Interviewer: A loop valine stands out at this site, with several binder side chains gathered around it. What are the proteins?

Designer: The target is a STAS/SEC14 domain-containing protein from Persicobacteraceae, and the binder is an 82-residue minibinder. The structures are models, so every effect on binding is computed, not measured.

Interviewer: The target sequence is: MTITHENEYVEVGYENDYAIIRYKKFCPDKEDREAMLALVDLVKEKRFFKHMANPSLMGVAPLETQKWVAEEIMPSLVRAAGREYFAGTVLGQEAFAAFAVKNMVSNINEEMLKVHFFDSEEKSLEWLAQQN

The starting binder is: SFTRKEKLAIYIFLHLMAVIQLEALLIRLQKEQGKDVDDDSEEAIEEIIKNASPEDQENYQRAVSNVKESLDDPIYVLLFEQ

Predicted starting complex, target first:
């Protein structure tokens, strides 16, 4: 992994043809938002159309930040890539189990944005490797 | 700009994720403290949170706030204004 942005809580970088954002521990909101902006900058610079996110250790983000990611960051990634964008998101064990039980909540499969959820980085990267 | 249907889908998703995050946190803390994961009484939850780390106490406060806030305006308005 080539790191392009890092602080105490989160690292942003890339490997092969995908960006990576990985949280190392409980992450304050400011550092989370800075890392999300760094992810957009990286995707724009490299012209990536894939990323793996592992927020499993970051704790619970404020709702306003989750709204901002959905309404601003994800559209910015699609625009930066200039094509259909793929995001693999790793959930913690208990969160993934709860997610799987709720049959009405599933992966996101929009025309220009696919967001799939996994219980490991390996599974997320295997899925990303199949996206062209 | 998002359509009404797209905004509703986003806010329903965020509400369900907020519920998942709260459930997952409580289950993890129950397991870590050797508690019965089926005991969801107010007293049992208060003890679990009291014994949690400062970071997990903050996670709990935020998870509860997120569940409440995800219901207050956006979902209610979108569901009942049609």
């Amino acid at each position: 992994m080539t790191i392009t942005h890092e602080n105490e809580y989160v690292e942003v970088g890339y490997e092969n043809d995908y960006a990576i954002i990985r949280y190392k521990k409980f992450c304050p909101d400011k550092e989370d938002r800075e890392a999300m902006l760094a992810l957009v900058d990286l995707v724009k610079e490299k012209r990536f159309f894939k990323h793996m996110a592992n927020p499993s250790l970051m704790g619970v983000a404020p709702l306003e930040t989750q709204k901002w990611v959905a309404e601003e960051i994800m559209p910015s990634l699609v625009r930066a890539a200039g094509r259909e964008y793929f995001a693999g998101t790793v959930l913690g064990q208990e969160a993934f189990a709860a997610f799987a039980v709720k049959n009405m909540v599933s992966n996101i499969n929009e025309e220009m944005l696919k967001v799939h959820f996994f219980d490991s980085e390996e599974k997320s990267l295997e899925w990303l490797a199949q996206q062209n | 700009s998002f359509t009404r249907k797209e905004k509703l889908a986003i806010y329903i998703f965020l509400h369900l994720m907020a519920v998942i995050q709260l459930e997952a946190l409580l289950i993890r803390l129950q397991k870590e403290q050797g508690k019965d994961v089926d005991d969801d009484s107010e007293e049992a939850i208060e003890e679990i949170i009291k014994n949690a780390s400062p970071e997990d106490q903050e996670n709990y406060q935020r998870a509860v706030s997120n569940v409440k806030e995800s219901l207050d305006d956006p979902i209610y308005v979108l569901l009942f204004e049609q």

Binder Arg28, in helix 1, rests against target Glu94. Tell me whether phenylalanine in its place leaves the binder holding the target better or worse than the starting design does.

Designer: Far worse, by prediction. The ring still touches Glu94, but probably makes a poor substitute for a positive charge beside that acid.

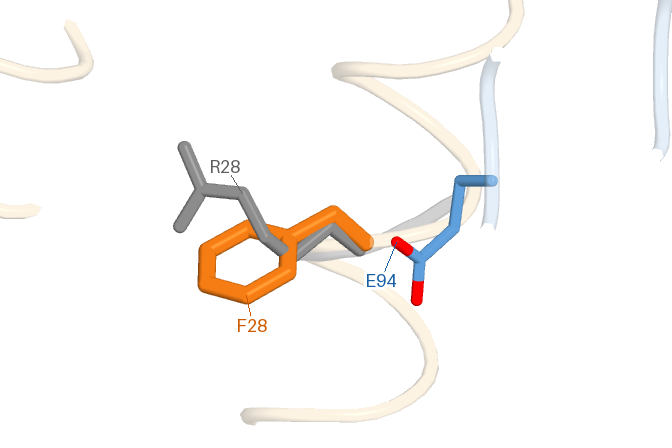
Phenylalanine in place of Arg28 near Glu94, with the old side chain gray, the new orange and target residues blue. These views use one predicted model apiece and draw its polar contacts as dashes; the text goes by what most predictions agree on, which may be fewer bonds.

Interviewer: Binder Ala18 has no steady contact. Rank asparagine in its place against the starting design.

Designer: The candidate appears stronger in the model and becomes the best design so far. Asn18 hydrogen-bonds to target Gln66, while binder Gln21 loses its bond there. Presumably the new amide is better positioned.

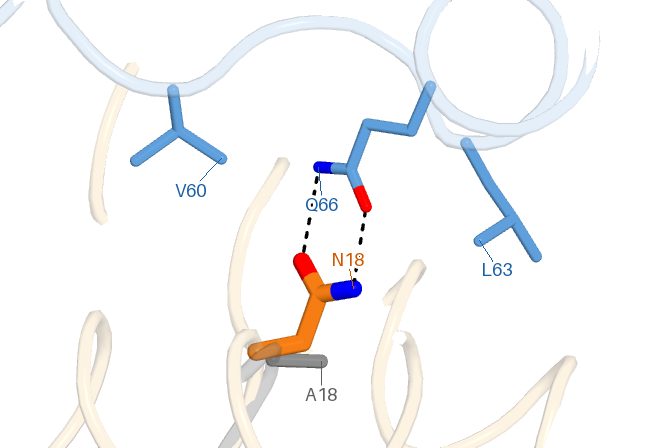
Asparagine in place of Ala18, with target Val60, Leu63 and Gln66.

Interviewer: Characterise leucine in place of Phe2, alanine of Asn18, glutamine of Asn59 and lysine of Arg62. Phe2 touches target Glu71 and Pro75, Asn18 bonds to Gln66, and the other two bond to the Val60 backbone.

Designer: Predicted binding is greatly impaired. Leu2 loses Pro75 and Ala18 loses Gln66. Gln59 keeps its backbone bond, but Lys62 merely touches Val60. The two missing hydrogen bonds probably contribute.

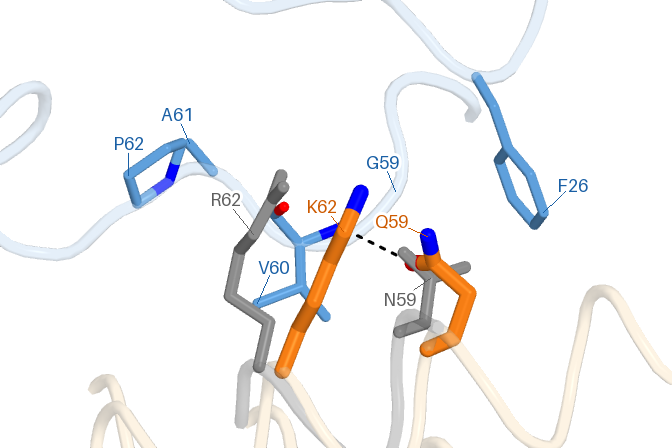
Glutamine in place of Asn59 and lysine of Arg62, with target Phe26 and Gly59 through Pro62.

Interviewer: Is it bad news to put lysine in place of Phe2, glutamate of Phe13, phenylalanine of His15 and glutamine of Asn59? Phe13 lies against target Val105, Ile108 and Phe117; His15 has no steady partner.

Designer: Yes, the model favors the best design so far. Lys2 loses contact, Glu13 only grazes the target, Phe15 finds nothing, and Gln59 keeps its bond. Replacing two contacting rings with charges plausibly costs nonpolar packing.

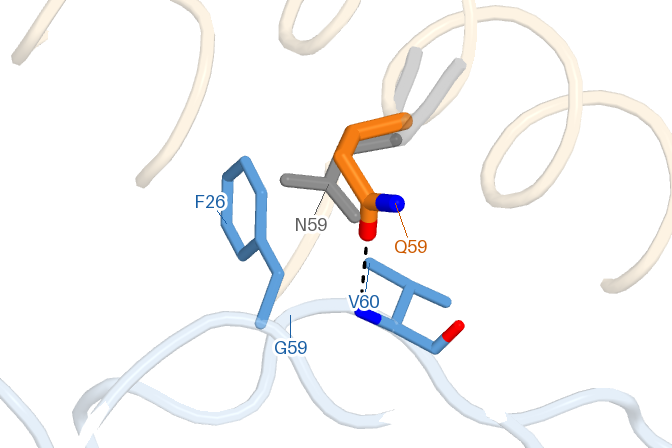
Glutamine in place of Asn59, with target Phe26, Gly59 and Val60.

Interviewer: True or false: alanine in place of Asn18, valine of Ile20, glutamine of Asn59 and glutamate of Arg62 would outperform the best design so far. Ile20 touches target Ala95, Ala98, Phe99, Lys102 and Val105.

Designer: False, it is predicted to fall far short. The shorter Val20 misses Lys102 and Val105. Gln59 keeps its contacts, but the hydrogen bonds from positions 18 and 62 vanish. Any of these losses could matter.

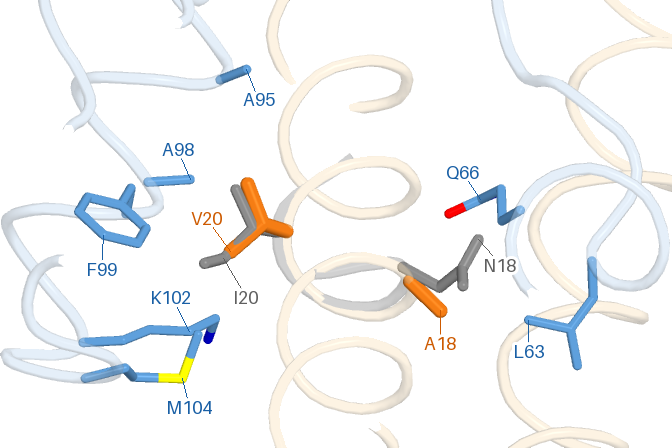
Valine in place of Ile20 and alanine of Asn18, with target residues including Gln66, Phe99 and Lys102.

Interviewer: Binder Glu69, in helix 3, just brushes target Leu63. Is tryptophan in its place better or worse?

Designer: Neither; predicted binding is about equal, so glutamate stays. Trp69 packs against Leu63, but that contact seems too peripheral to help.

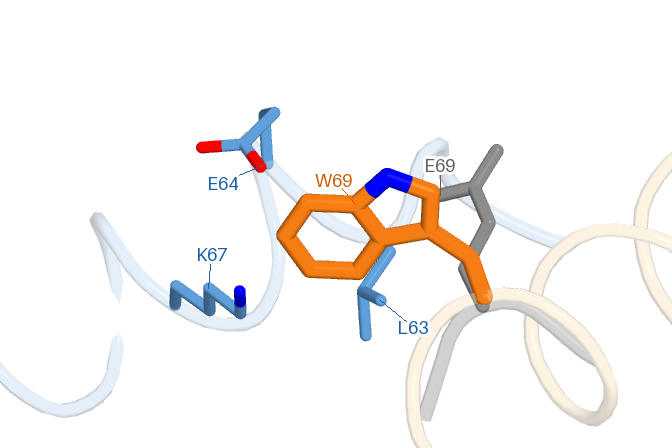
Tryptophan in place of Glu69, with target Leu63, Glu64 and Lys67.

Interviewer: Binder Ala63 touches target Val60. Rank methionine in its place against the best design so far.

Designer: They look equivalent in the model, and alanine stays. Met63 also touches Val60. Binder Ser70 gains target Leu63 while Asn59 loses its packing on Val60, perhaps an even trade.

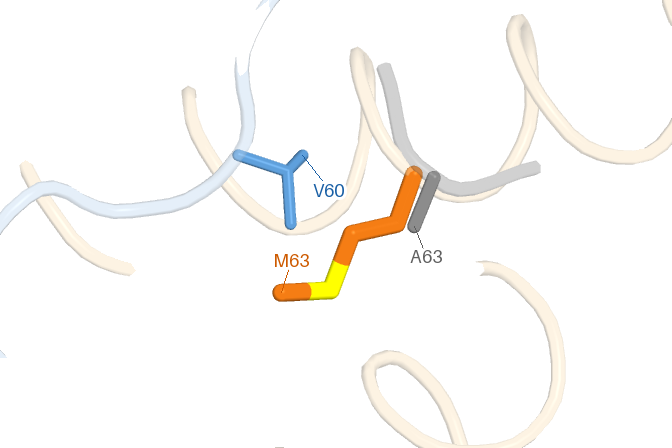
Methionine in place of Ala63, with target Val60.

Interviewer: Characterise phenylalanine in place of Asn59, lysine of Arg62, tyrosine of Asn66 and aspartate of Glu69. The first two bond to the target backbone at Val60, and Asn66 does so at Ala61 and Leu63.

Designer: Computed binding is severely impaired. All four still touch the target, but those backbone bonds disappear and the binder shifts position. Packing apparently cannot replace the bonds holding helix 3 to this loop.

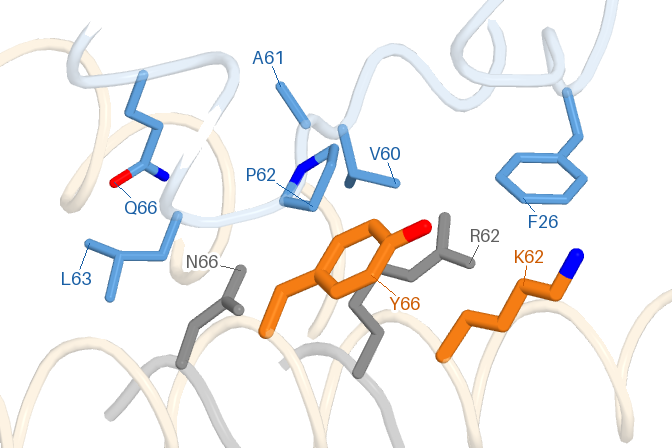
Tyrosine in place of Asn66 and lysine of Arg62, with target Phe26, Val60 through Leu63, and Gln66.

Interviewer: Would asparagine in place of Phe13, glutamine of Met17, proline of Glu23 and isoleucine of Arg62 be bad news? Met17 touches target Leu91 and Phe99, and Glu23 forms a salt bridge with Lys102.

Designer: Yes, very bad news in the prediction. Asn13 bonds to the target's Ser106 backbone, but Gln17 trades both partners for Phe117, Pro23 loses the salt bridge, and Ile62 loses the backbone bond. Proline may also distort helix 1.

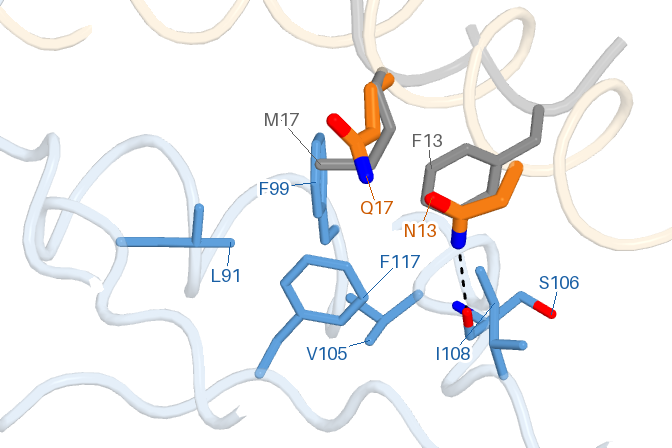
Asparagine in place of Phe13 and glutamine of Met17, with target residues including Leu91, Phe99, Ser106 and Phe117.

Interviewer: True or false: tyrosine in place of Phe2, arginine of Lys31, glutamine of Glu55 and valine of Pro74 would outperform the best design so far. Phe2 touches target Glu71 and Pro75, Lys31 pairs with Glu94, Glu55 touches Phe26, and Pro74 has no steady contact.

Designer: True, by prediction, and all four carry forward. Tyr2 gives up Pro75 but bonds to the target's Ala70 backbone. Arg31 keeps the salt bridge, Gln55 keeps Phe26, and Val74 stays clear. The added hydrogen bond could explain the gain, but no mutation can be credited alone.

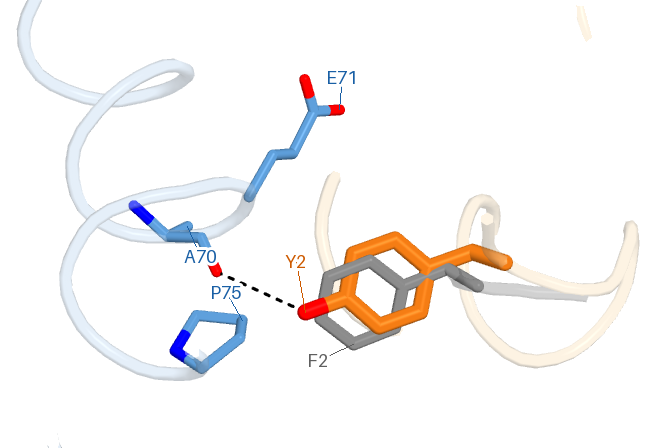
Tyrosine in place of Phe2, with target Ala70, Glu71 and Pro75.

Interviewer: Binder Asn59 now contacts only target Val60, including its backbone bond. Is glutamine in its place, alone, better or worse?

Designer: Neither; modelled binding is about equal, so asparagine stays. Gln59 keeps the bond and adds target Phe26 and Gly59. Either amide seems to serve, suggesting that the earlier setbacks involving glutamine here came from its companion mutations.

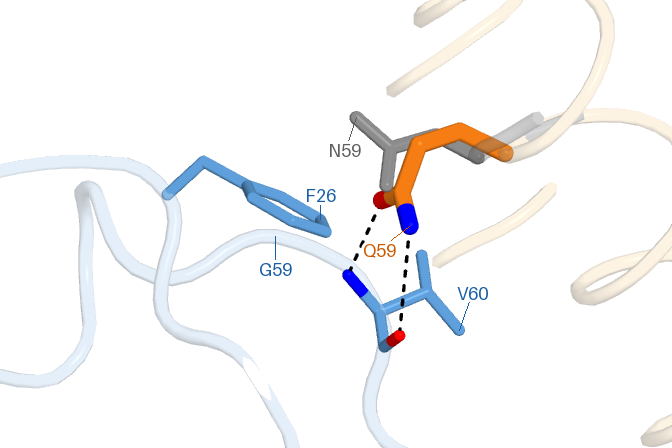
Glutamine in place of Asn59, with target Phe26, Gly59 and Val60.

Interviewer: Rank phenylalanine in place of Leu16, methionine of Ala24, and serine of both Arg28 and Gln55. Leu16 touches target Met104 and Val105, Ala24 touches Glu94 and Ala95, Arg28 meets Glu94, and Gln55 meets Phe26.

Designer: The best design so far is predicted to bind much more strongly. Met24 keeps its partners, but Phe16 loses Val105 and neither serine makes steady contact. Losing Arg28 is a likely contributor, given the earlier result there.

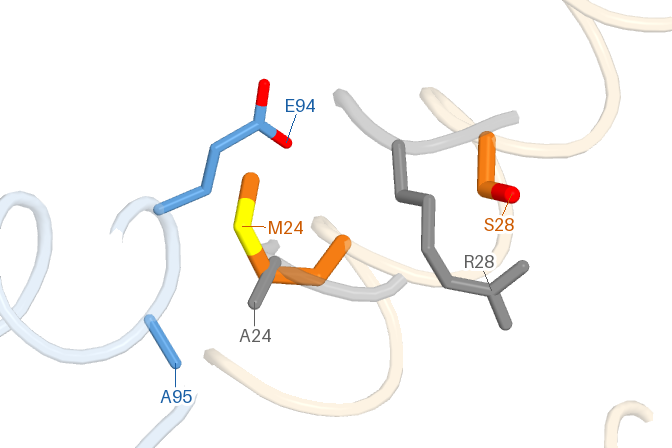
Methionine in place of Ala24 and serine of Arg28, with target Glu94 and Ala95.

Interviewer: Characterise asparagine in place of both Tyr2 and Ile20, phenylalanine of Asn59 and leucine of Asn66. Ile20 sits in the target's Phe99 patch, and the others bond to its backbone.

Designer: Predicted binding is impaired. Asn2 and Phe59 lose contact, while Leu66 packs against the loop without bonding. Asn20 bonds to the target backbone at Ala95 and Phe99, which apparently cannot offset the lost packing and bonds.

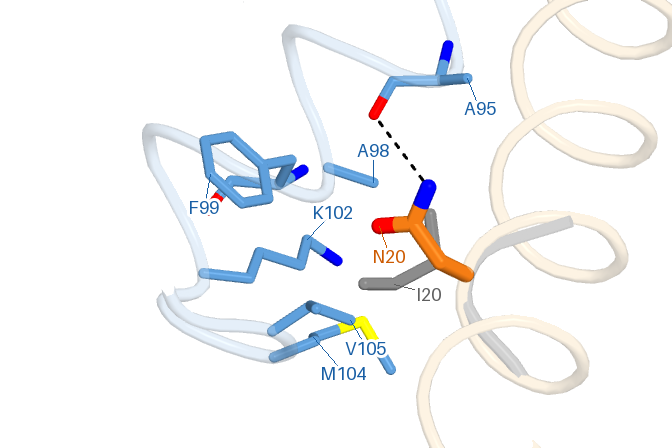
Asparagine in place of Ile20, with target Ala95, Ala98, Phe99, Lys102, Met104 and Val105.

Interviewer: Binder Glu69 still only skims target Leu63. Is glutamine in its place bad news?

Designer: Neither good nor bad, by prediction, so glutamate stays. Gln69 rests against Leu63. As with tryptophan, closer contact here seems to matter little.

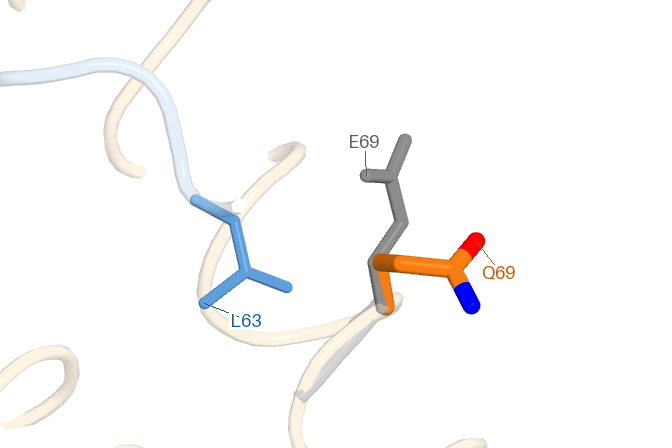
Glutamine in place of Glu69, with target Leu63.

Interviewer: True or false: valine in place of Ile10, arginine of Leu14, aspartate of Glu23 and tyrosine of Asn59 would outperform the best design so far. Ile10 grazes target Ala70, Leu14 touches Gln66 and Lys67, Glu23 pairs with Lys102, and Asn59 bonds to Val60.

Designer: False, it is expected to do far worse. Val10 and Asp23 lose contact, Tyr59 packs without bonding, and Tyr2 loses its bond too. Aspartate may be too short for target Lys102, and Arg14 puts a like charge beside target Lys67.

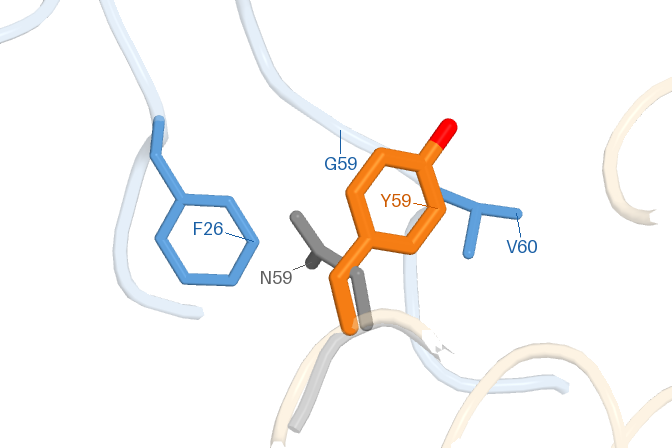
Tyrosine in place of Asn59, with target Phe26, Gly59 and Val60.

Interviewer: Is lysine in place of Phe13, tyrosine of Asn18, valine of Gln55 and methionine of Asn66 better or worse? Phe13 touches target Ile108 and Phe117, Asn18 bonds to Gln66, Gln55 touches Phe26, and Asn66 bonds to the loop backbone.

Designer: Worse, in the model. Tyr18 trades Gln66 for bonds to the loop backbone, where Met66 only packs. Val55 loses Phe26, and Lys13 scarcely reaches Ile108. A charge probably suits that nonpolar patch poorly, though the other mutations may share the blame.

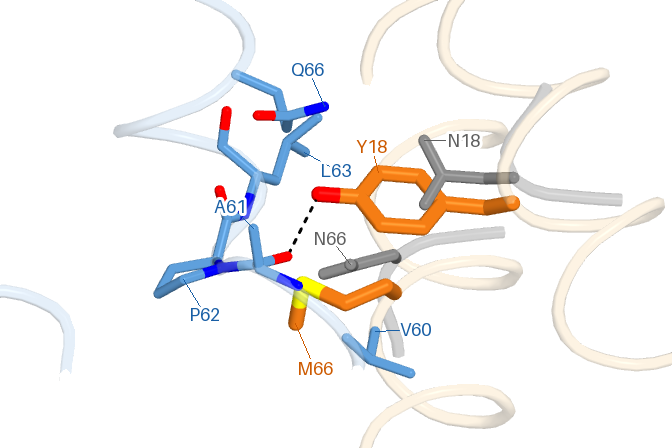
Methionine in place of Asn66 and tyrosine of Asn18, with target Val60 through Leu63, and Gln66.

Interviewer: Which design comes out best overall?

Designer: The one carrying Tyr2, Asn18, Arg31, Gln55 and Val74. It is predicted to bind far better than the start, with a confidently modelled interface.

Its sequence is: SYTRKEKLAIYIFLHLMNVIQLEALLIRLQREQGKDVDDDSEEAIEEIIKNASPQDQENYQRAVSNVKESLDDVIYVLLFEQ

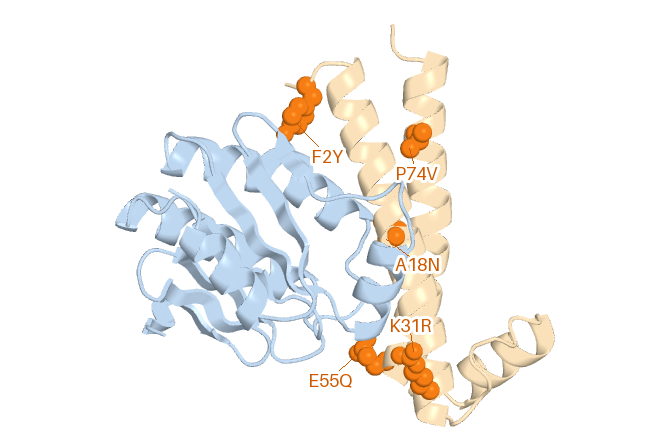
The final complex, with the target pale blue, the binder pale orange and the changed side chains as orange spheres.

Interviewer: What does this target want from a binder?

Designer: The predictions favor nonpolar side chains at binder positions 13, 16, 17 and 20, covering the target surface around Phe99, Val105 and Phe117. Alongside these, they favor Arg28 and a positive residue at 31 near target Glu94, and Glu23 reaching target Lys102.

They also favor hydrogen bonds from binder Asn18 to target Gln66, from Tyr2 to the Ala70 backbone, and from an amide at 59, Arg62 and Asn66 to the backbone between Val60 and Leu63. Extra bulk at binder 63 or 69 brings no predicted gain.

The models argue against removing Arg28, putting charges at 13, shortening Glu23, or trading helix 3's backbone bonds for packing alone. Only the first rests on a single mutation; the rest are inferred from combined changes.